The binder covers a surface of a YwqK family antitoxin from Pseudonocardiaceae that is built mainly of strands and their connecting loops, with hydrophobic side chains lying among acidic and polar ones. The binder is a nanobody of 120 residues, and both chains are numbered sequentially, without an antibody numbering scheme. All structures and effects on binding are computed, and none is measured.

Target sequence: MLRVQEDDLEWDDNNLPSYQGEPFTGESVETTNDGRLLSLTTYVDGLDEGPFRVWSGDGVLVVEGTSRRGRAVGVSREWYPSGAPKIEREYSEQGELLRYRSWDEDGTVTEDYVRPSGG

Starting nanobody: QVQLQESGGGLVQAGGSLRLSCAASGRYLDVGIMAWFRQTPGKEREFVAAIKWIYGTTLYADSVKGRLTISRGNAKNTVSLQMNVLKPDDTAVYYCAARGYGPSAQYDYWGQGTQVTVSS

Here is the predicted structure of the unmutated complex.
Amino acid sequence: MLRVQEDDLEWDDNNLPSYQGEPFTGESVETTNDGRLLSLTTYVDGLDEGPFRVWSGDGVLVVEGTSRRGRAVGVSREWYPSGAPKIEREYSEQGELLRYRSWDEDGTVTEDYVRPSGG
Amino acid sequence: QVQLQESGGGLVQAGGSLRLSCAASGRYLDVGIMAWFRQTPGKEREFVAAIKWIYGTTLYADSVKGRLTISRGNAKNTVSLQMNVLKPDDTAVYYCAARGYGPSAQYDYWGQGTQVTVSS
Repeated sequence: MLRVQEDDLEWDDNNLPSYQGEPFTGESVETTNDGRLLSLTTYVDGLDEGPFRVWSGDGVLVVEGTSRRGRAVGVSREWYPSGAPKIEREYSEQGELLRYRSWDEDGTVTEDYVRPSGG
Repeated sequence: QVQLQESGGGLVQAGGSLRLSCAASGRYLDVGIMAWFRQTPGKEREFVAAIKWIYGTTLYADSVKGRLTISRGNAKNTVSLQMNVLKPDDTAVYYCAARGYGPSAQYDYWGQGTQVTVSS
């Protein structure tokens, strides 16, 4: 899969990326000067599609999730730099938020939202 | 929950400058990306600029490159849009928007908007 530095992409009036005149398909990355990943976002035809990740400068994963057709799906997670859980979001395959849970750094739940069932 | 408060809009003469500010508040949502959009009457809302919070990476619409600058403010969860060499075409309602570090073309949180009017 093509991997391109985020700075080399062009961003249109809808905040969607293109590369060399075409809607971007590939991985958009930000890196440190010595080449370590800071972020990775996957696109197909200019829409978020596939994995996304963000790391701290020390290489600790701090954000992870998956997109389909410009919408988050499944479970996405954020962590404090310590590695402790910070936020967990759960999405339907249609991108609807099903659950949101957050913690302080000590592990105490600070919010736990569950979407009311439709039935 | 996240609330967004814009400030700094107003009337300015062409060639002038204006600085918009937006503060996000709320205890639980970590704001990963903040952005500015604008809307003129009869047109769809359009992207202007965004800033990714962790590293301060900025993204700009091609139409505003070189004249408008998004930056983080000194206060937590605050961003600014410095607008230089303003033209009548820049007249619009400017909206602050925010999202977490999740993927999406969609922004989850929006301010009420602040009017910028550039007179000739």

In the starting model, the binder's CDR2 reaches target Glu6, Glu30, Leu38 and Val54, its CDR3 meets target Asn15, Asp48, Phe52 and Val63, and its framework rests against target Asp13. Each step modifies the running best and is compared with it.

## Step 1: A105G

Binder Ala105, in CDR3, only grazes target Leu16, Asp48 and Gly70. In the prediction, A105G seems to help, and it becomes the running best. Gly105 lies lightly against target Asn14, Asn15 and Leu16. Binder Pro103 trades target Phe52 for Gly70 and Arg71, while binder Ser104 gains packing on target Tyr43 and loses a hydrogen bond to target Gly70. Glycine's small size and flexibility probably let the loop settle differently.

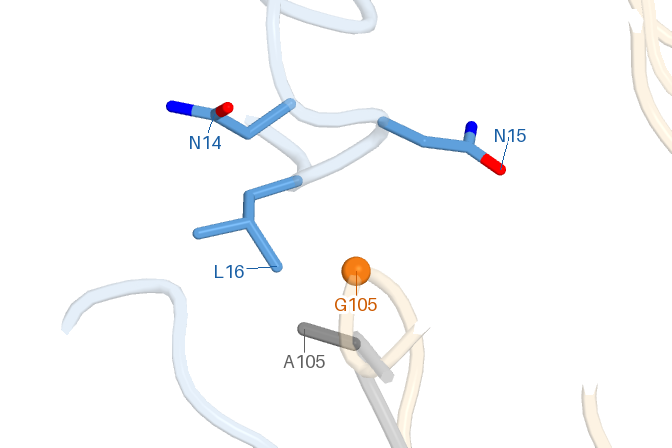
A105G beside target Asn14, Asn15 and Leu16, with the old side chain gray, the new one orange and target residues blue. These views use one predicted model apiece and draw its polar contacts as dashes; the text follows the consensus of the predictions, so the two can differ.

## Step 2: D30E+R99Q+S104N+G105D

Binder Asp30, in CDR1, contacts target Ile87 and Arg89 near the like-charged Glu78. In CDR3, Arg99 and Gly105 skim target Asn15, and Ser104 hydrogen-bonds to target Tyr43 and Asp48. The combination is predicted to reduce affinity sharply. No reliable complex emerges, so the cause is uncertain, although an aspartate at binder position 105 could be unwelcome near target Asp48.

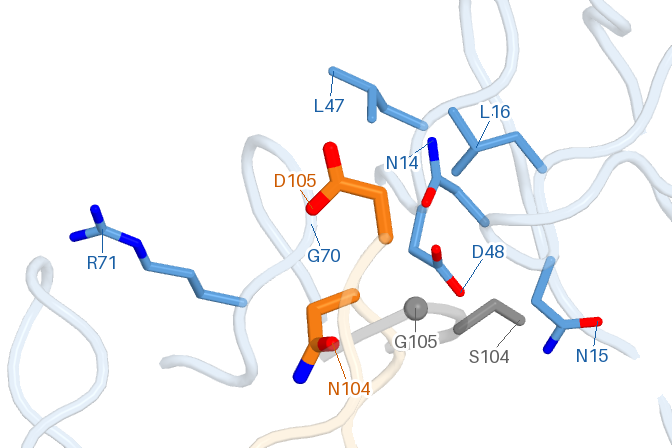
S104N+G105D with target Asn15, Leu16, Asp48 and Gly70.

## Step 3: W53L+Y101T+G105A+Q106Y

Binder Trp53, in CDR2, has no stable target contact. Binder Tyr101 rests on target Val63, Gly105 near target Leu16, and Gln106 on target Arg71. The computed verdict is a loss. Leu53 stays unengaged, Thr101 meets target Arg89 instead, Ala105 contacts target Leu16 and Gly70, and Tyr106 retains target Arg71. Losing the ring at binder position 101 may contribute, as may the loss of binder Phe47's backbone bond to target Asp13.

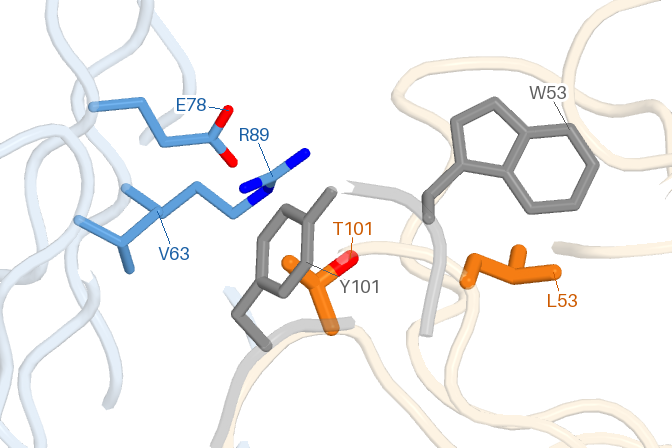
Y101T+W53L with target Val63, Glu78 and Arg89.

## Step 4: I54N+G105V

Binder Ile54, in CDR2, packs against target Val54, while binder Gly105 sits by target Asn14 to Leu16. The change seems to hurt predicted binding severely, leaving no dependable pose. Asparagine is a poor partner for a hydrophobic patch, and branched valine may restrict CDR3, so either could be responsible.

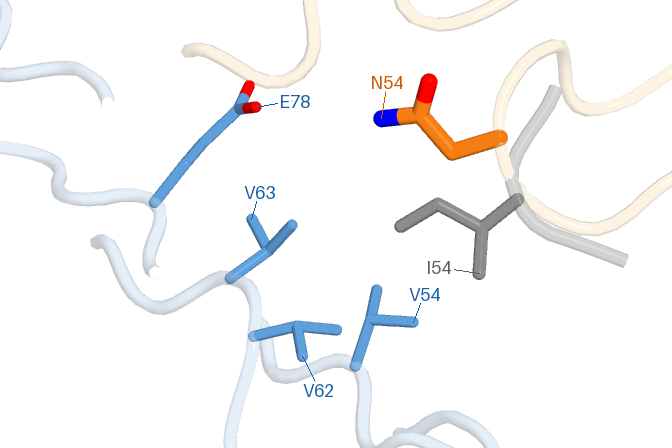
I54N, laid onto the earlier pose, with target Val54, Val62 and Val63.

## Step 5: I54Y+Y55M+S104V+Q106Y

Binder Ile54 touches target Val54, and binder Tyr55 lies on target Leu38 while bonding to the backbone of target Trp55 and Ser56. Binder Ser104 bonds to target Tyr43 and Asp48, and Gln106 contacts target Arg71. This set is predicted to reduce affinity. Tyr54 adds target Val62, Met55 keeps only packing contacts, Val104 loses target Tyr43 while gaining Trp11 and Asn15, and Tyr106 moves to target Gly70. The added packing apparently fails to repay the lost hydrogen bonds.

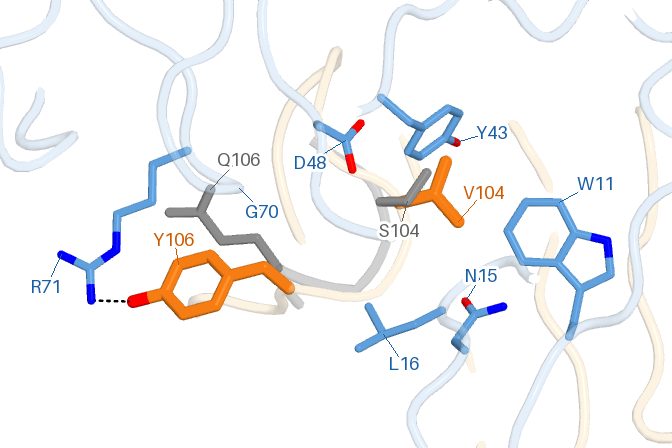
S104V+Q106Y with target Trp11, Asn15, Tyr43, Asp48, Gly70 and Arg71.

## Step 6: S104R

Binder Ser104 holds target Tyr43 through its hydroxyl and target Asp48 through its backbone. The computed verdict on S104R is a large loss, with no convincing pose. This single substitution isolates the position: although arginine could in principle pair with target Asp48, the site probably lacks room for it.

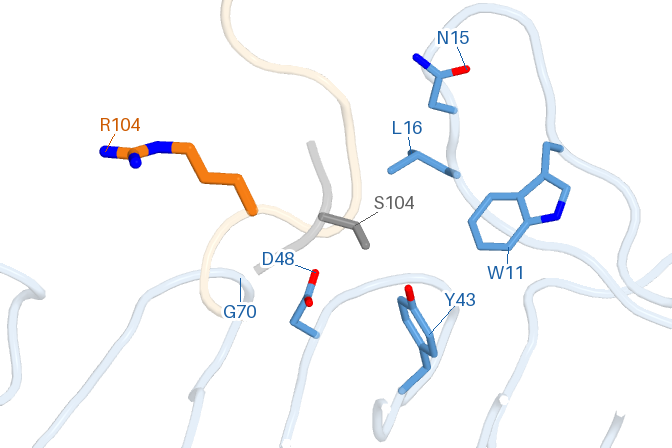
S104R with target Trp11, Asn15, Tyr43 and Asp48.

## Step 7: L29Q+S104W

Binder Leu29, in CDR1, brushes target Arg89, Leu97 and Tyr100, and binder Ser104 again starts against target Tyr43 and Asp48. The pair seems to hurt badly in the prediction, which yields no trustworthy complex. Tryptophan's bulk is the likelier cause given step 6, though L29Q may contribute.

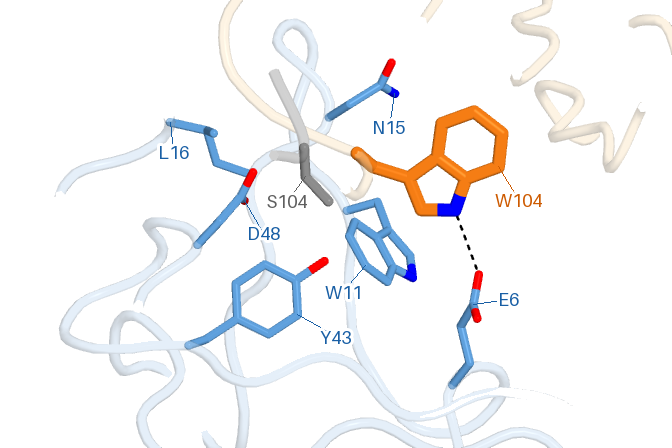
S104W with target Trp11, Asn15, Tyr43 and Asp48.

## Step 8: Y28T+L29Y+D30Y+G102K

In CDR1, binder Tyr28 packs on target Tyr100 and Tyr113, Leu29 grazes target Leu97, and Asp30 contacts target Ile87 and Arg89. Binder Gly102 skims target Asp48 and Phe52. Affinity is predicted to fall steeply. Thr28 disengages, although Tyr29 bonds to target Ser102 and Tyr30 to target Tyr100 and Glu111. Lys102 reaches target Gly70 and Arg71, while binder Pro103 loses its packing on target Gly70 to Ala72. The lost contacts presumably outweigh the new ones.

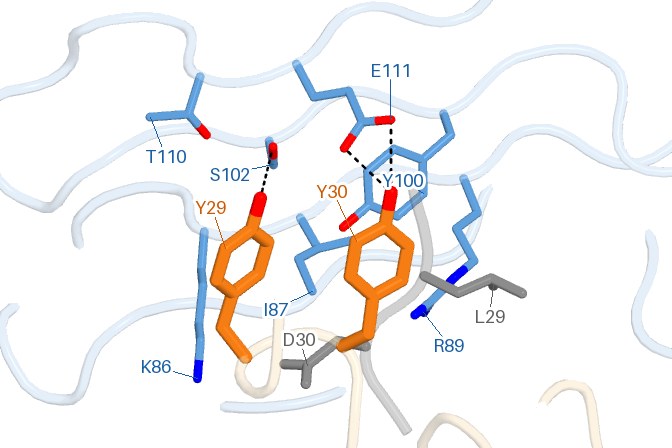
D30Y+L29Y with target Ile87, Arg89, Tyr100, Ser102 and Glu111.

## Step 9: T57R+Y107P

Binder Thr57, in CDR2, hydrogen-bonds to target Glu30, and binder Tyr107, in CDR3, to target Asn15. The computed verdict is a large loss. Arg57 forms salt bridges with target Asp7 and Glu30, but Pro107 loses contact and the pose shifts, costing binder Phe47 its packing on target Asp13. Attractive charge pairs seem unable to offset this disturbance.

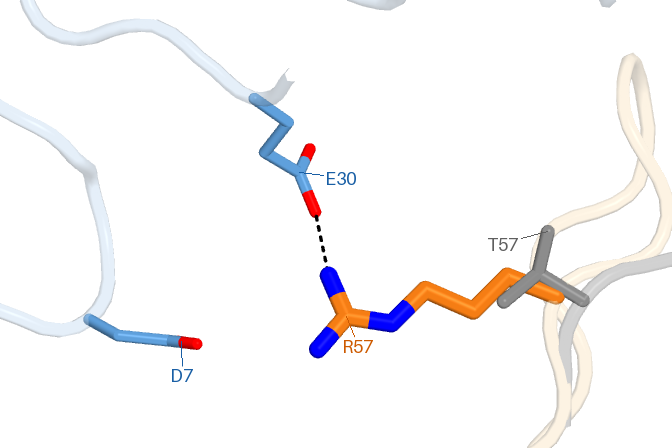
T57R with target Asp7 and Glu30, the old binder laid onto the new pose.

## Step 10: Y55W+P103S

Binder Tyr55 packs on target Leu38 and Ser56, and binder Pro103 on target Asp48 and Gly70 to Ala72. The change seems to help predicted binding, and both substitutions are carried forward. Trp55 extends to target Gly57 and keeps the bond to the backbone of target Trp55. Ser103 touches only lightly, but binder Arg99, Tyr101 and Gly102 gain contacts with target Asn15, Phe52 and Ser67, respectively. Removing proline may free CDR3 to fit better, though neither substitution is tested alone.

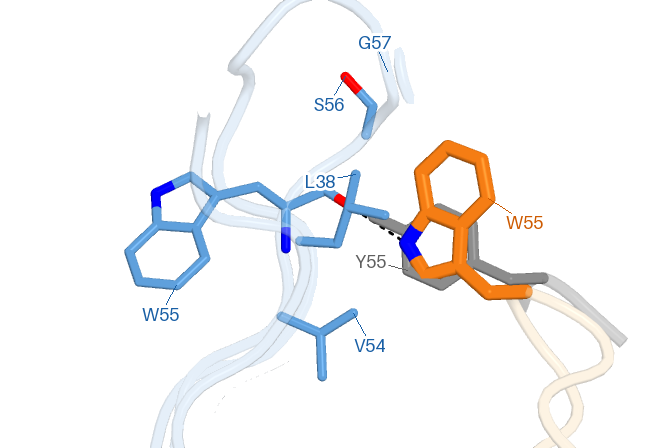
Y55W with target Leu38, Trp55, Ser56 and Gly57.

## Step 11: I54F+Y101W

Binder Ile54 and Tyr101 share target Val54, and Tyr101 also covers target Phe52 and Val63. The pair is predicted to reduce affinity. Phe54 adds target Val62 and Val63, and Trp101 keeps the same partners, but binder Phe47 loses its backbone bond to target Asp13. Two larger rings on one patch may lever the framework away.

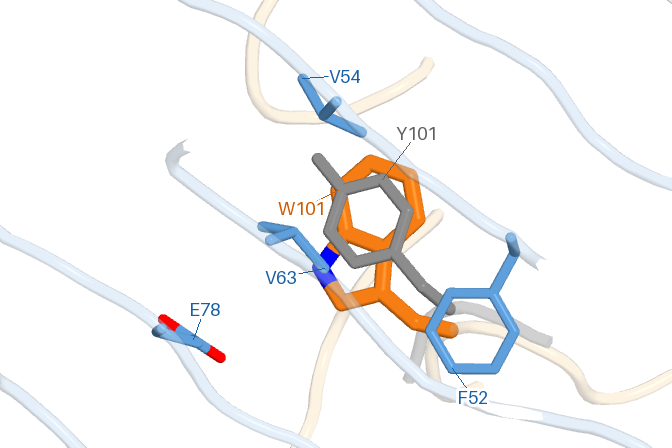
Y101W with target Phe52, Val54 and Val63.

## Step 12: G32Y+Q106H

Binder Gly32, in CDR1, has no lasting target contact, while binder Gln106 packs against and hydrogen-bonds to target Arg71. The computed verdict is a gain, and this becomes the running best. Tyr32 bonds to target Arg89, and His106 preserves both interactions with target Arg71. Binder Asp30 leaves the like-charged target Glu78, although binder Arg27 loses a salt bridge to target Glu111. The new bond and reduced repulsion may explain the gain.

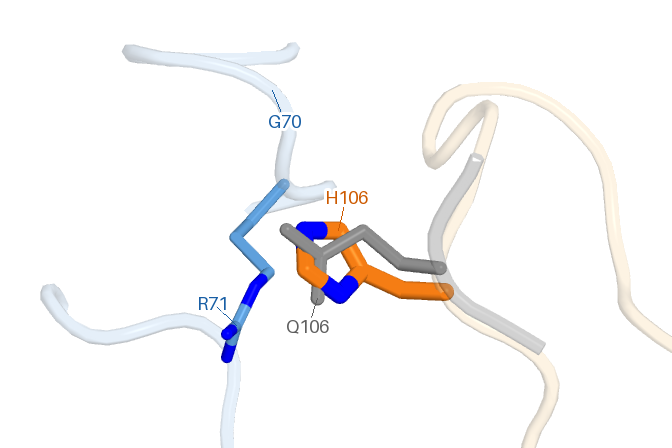
Q106H with target Gly70 and Arg71.

## Step 13: T57I+S103I+S104K+G105S

Binder Thr57 bonds to target Glu30 and Ser104 to target Tyr43 and Asp48, while binder Ser103 and Gly105 make glancing contacts. The set seems to hurt predicted binding greatly, and no credible pose remains. Lysine at position 104 recalls the arginine of step 6, and isoleucine cannot replace Thr57's hydrogen bond.

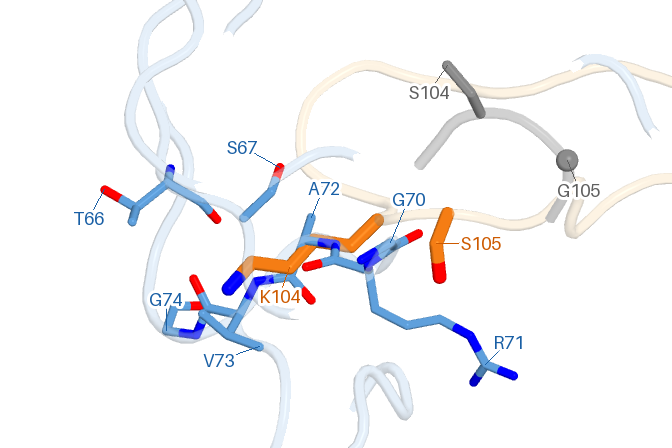
S104K+G105S, laid onto the earlier pose, with target Ser67, Gly70, Arg71 and Ala72.

## Step 14: V31G+W53L+W55Y+L59Q

Binder Val31, in CDR1, rests on target Glu78. In CDR2, Trp53 is unengaged, Trp55 covers target Leu38, Ser56 and Gly57, and Leu59 lies on target Glu6 and Trp11. The combination is predicted to enhance affinity, and all four are kept. Gln59 retains target Trp11 and adds hydrogen bonds to target Glu6 and Asn15, plausibly suiting this partly polar site. The restored Tyr55 bonds to the backbone of target Trp55 and Gly57. Gly31 makes only faint contact, Leu53 makes none, and binder Tyr32 loses its bond to target Arg89.

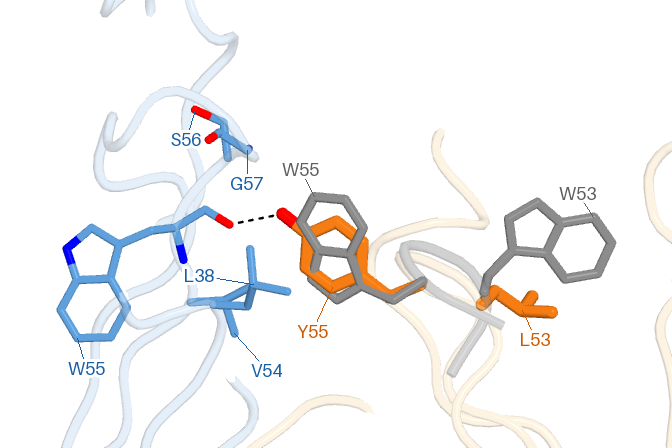
W55Y+W53L with target Leu38, Trp55, Ser56 and Gly57.

## Step 15: R27L+Y55F+T57I+S104F

Binder Arg27, in CDR1, forms a salt bridge with target Asp104. Binder Tyr55, Thr57 and Ser104 hydrogen-bond to target partners including Gly57, Glu30 and Tyr43, respectively. The computed verdict is a large loss, without a reliable pose. Each substitution removes a polar group, and phenylalanine probably also crowds position 104.

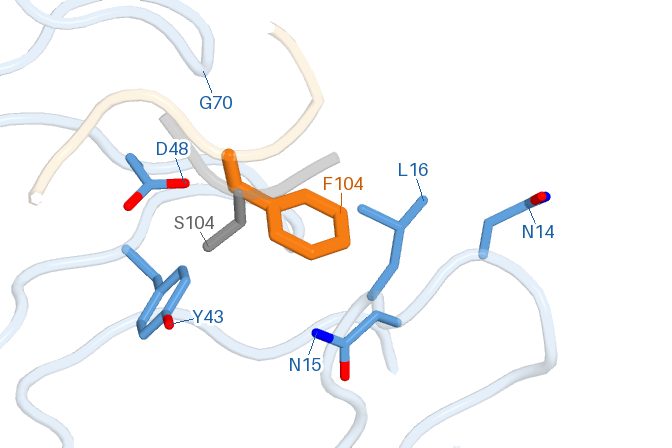
S104F with target Asn15, Leu16, Tyr43 and Asp48.

## Step 16: G31V+Q59L

Binder Gly31 grazes target Glu78 and Arg89, and binder Gln59 contacts target Glu6, Trp11 and Asn15. Reverting both seems to hurt predicted binding severely. Val31 finds no stable partner, Leu59 keeps only target Trp11, and the pose shifts, detaching binder Gln1 from target Tyr100 and Glu111. At least one of Gly31 and Gln59 therefore appears important here, although the contacts do not explain so large a loss when earlier designs tolerate valine and leucine.

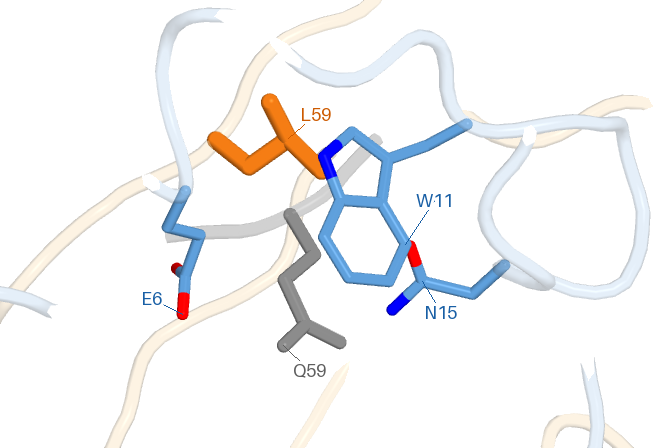
Q59L with target Glu6, Trp11 and Asn15.

## Step 17: Q59D

Binder Gln59 bonds to target Glu6 and Asn15 and packs on target Trp11. Q59D is predicted to roughly preserve affinity, and the running best is unchanged. Asp59 lies near the like-charged target Glu6 but hydrogen-bonds to target Trp11, on which binder Phe47 now also packs. These effects may cancel, suggesting that glutamine's particular bonds are replaceable.

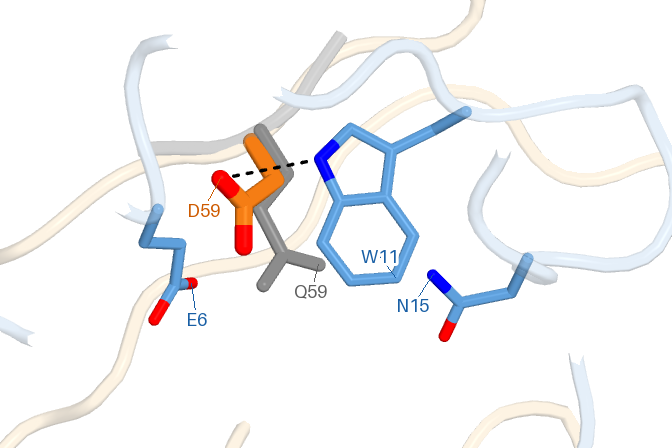
Q59D with target Glu6, Trp11 and Asn15.

## Step 18: Y32E+Q59L+Y101T+H106E

Binder Tyr32 brushes target Arg89 and Tyr100, and Gln59 bonds to target Glu6 and Asn15. Binder Tyr101 covers target Phe52, Val54 and Val63, and His106 rests on target Arg71. The computed verdict is a large loss. In a different pose, Glu32 and Thr101 lie by target Arg71, Glu106 meets target Asn14, and Leu59 packs without hydrogen bonds. As in step 3, vacating the hydrophobic patch is a plausible but unisolated cause.

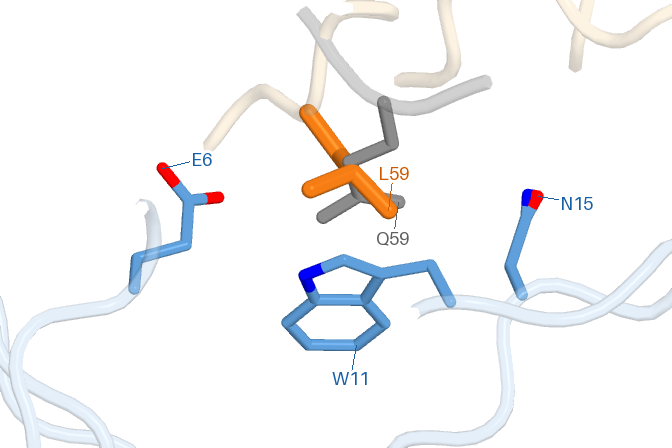
Q59L with target Glu6, Trp11 and Asn15.

## What the target asks of a binder

The best design overall comes from step 14 and carries V31G+G32Y+W53L+L59Q+P103S+A105G+Q106H. It is predicted to bind far better than the start, with a confidently modelled interface.

Final nanobody: QVQLQESGGGLVQAGGSLRLSCAASGRYLDGYIMAWFRQTPGKEREFVAAIKLIYGTTQYADSVKGRLTISRGNAKNTVSLQMNVLKPDDTAVYYCAARGYGSSGHYDYWGQGTQVTVSS

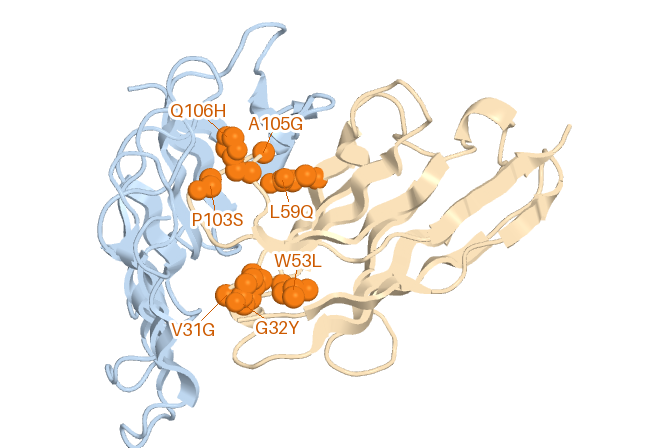
The final complex, with the target pale blue, the binder pale orange and side chains that differ from the start as orange spheres.

In CDR3, the predictions favor small residues at binder positions 102 to 105, especially Ser104 against target Tyr43 and Asp48, followed by Gly105. Every variant replacing either fares worse, though only the preferences for serine over arginine and glycine over alanine are isolated. Binder Tyr101 suits the hydrophobic patch of target Phe52, Val54 and Val63, while binder His106 meets target Arg71 and Tyr107 bonds to target Asn15.

In CDR2, the models favor hydrogen-bonding side chains: Lys52 and Thr57 facing target Glu30, tyrosine or tryptophan at position 55 over target Leu38, and glutamine or aspartate at position 59 beside target Trp11. At the edges, binder Arg27 and Asp30 pair with target Asp104 and Lys86, binder Tyr28 packs on target Ile87, and binder Phe47 holds the backbone of target Asp13.

The predictions argue against bulk at binder position 104, enlarging positions 54 and 101 together, exchanging hydrogen bonds for hydrophobic packing, and pursuing new charge pairs at the cost of the established pose.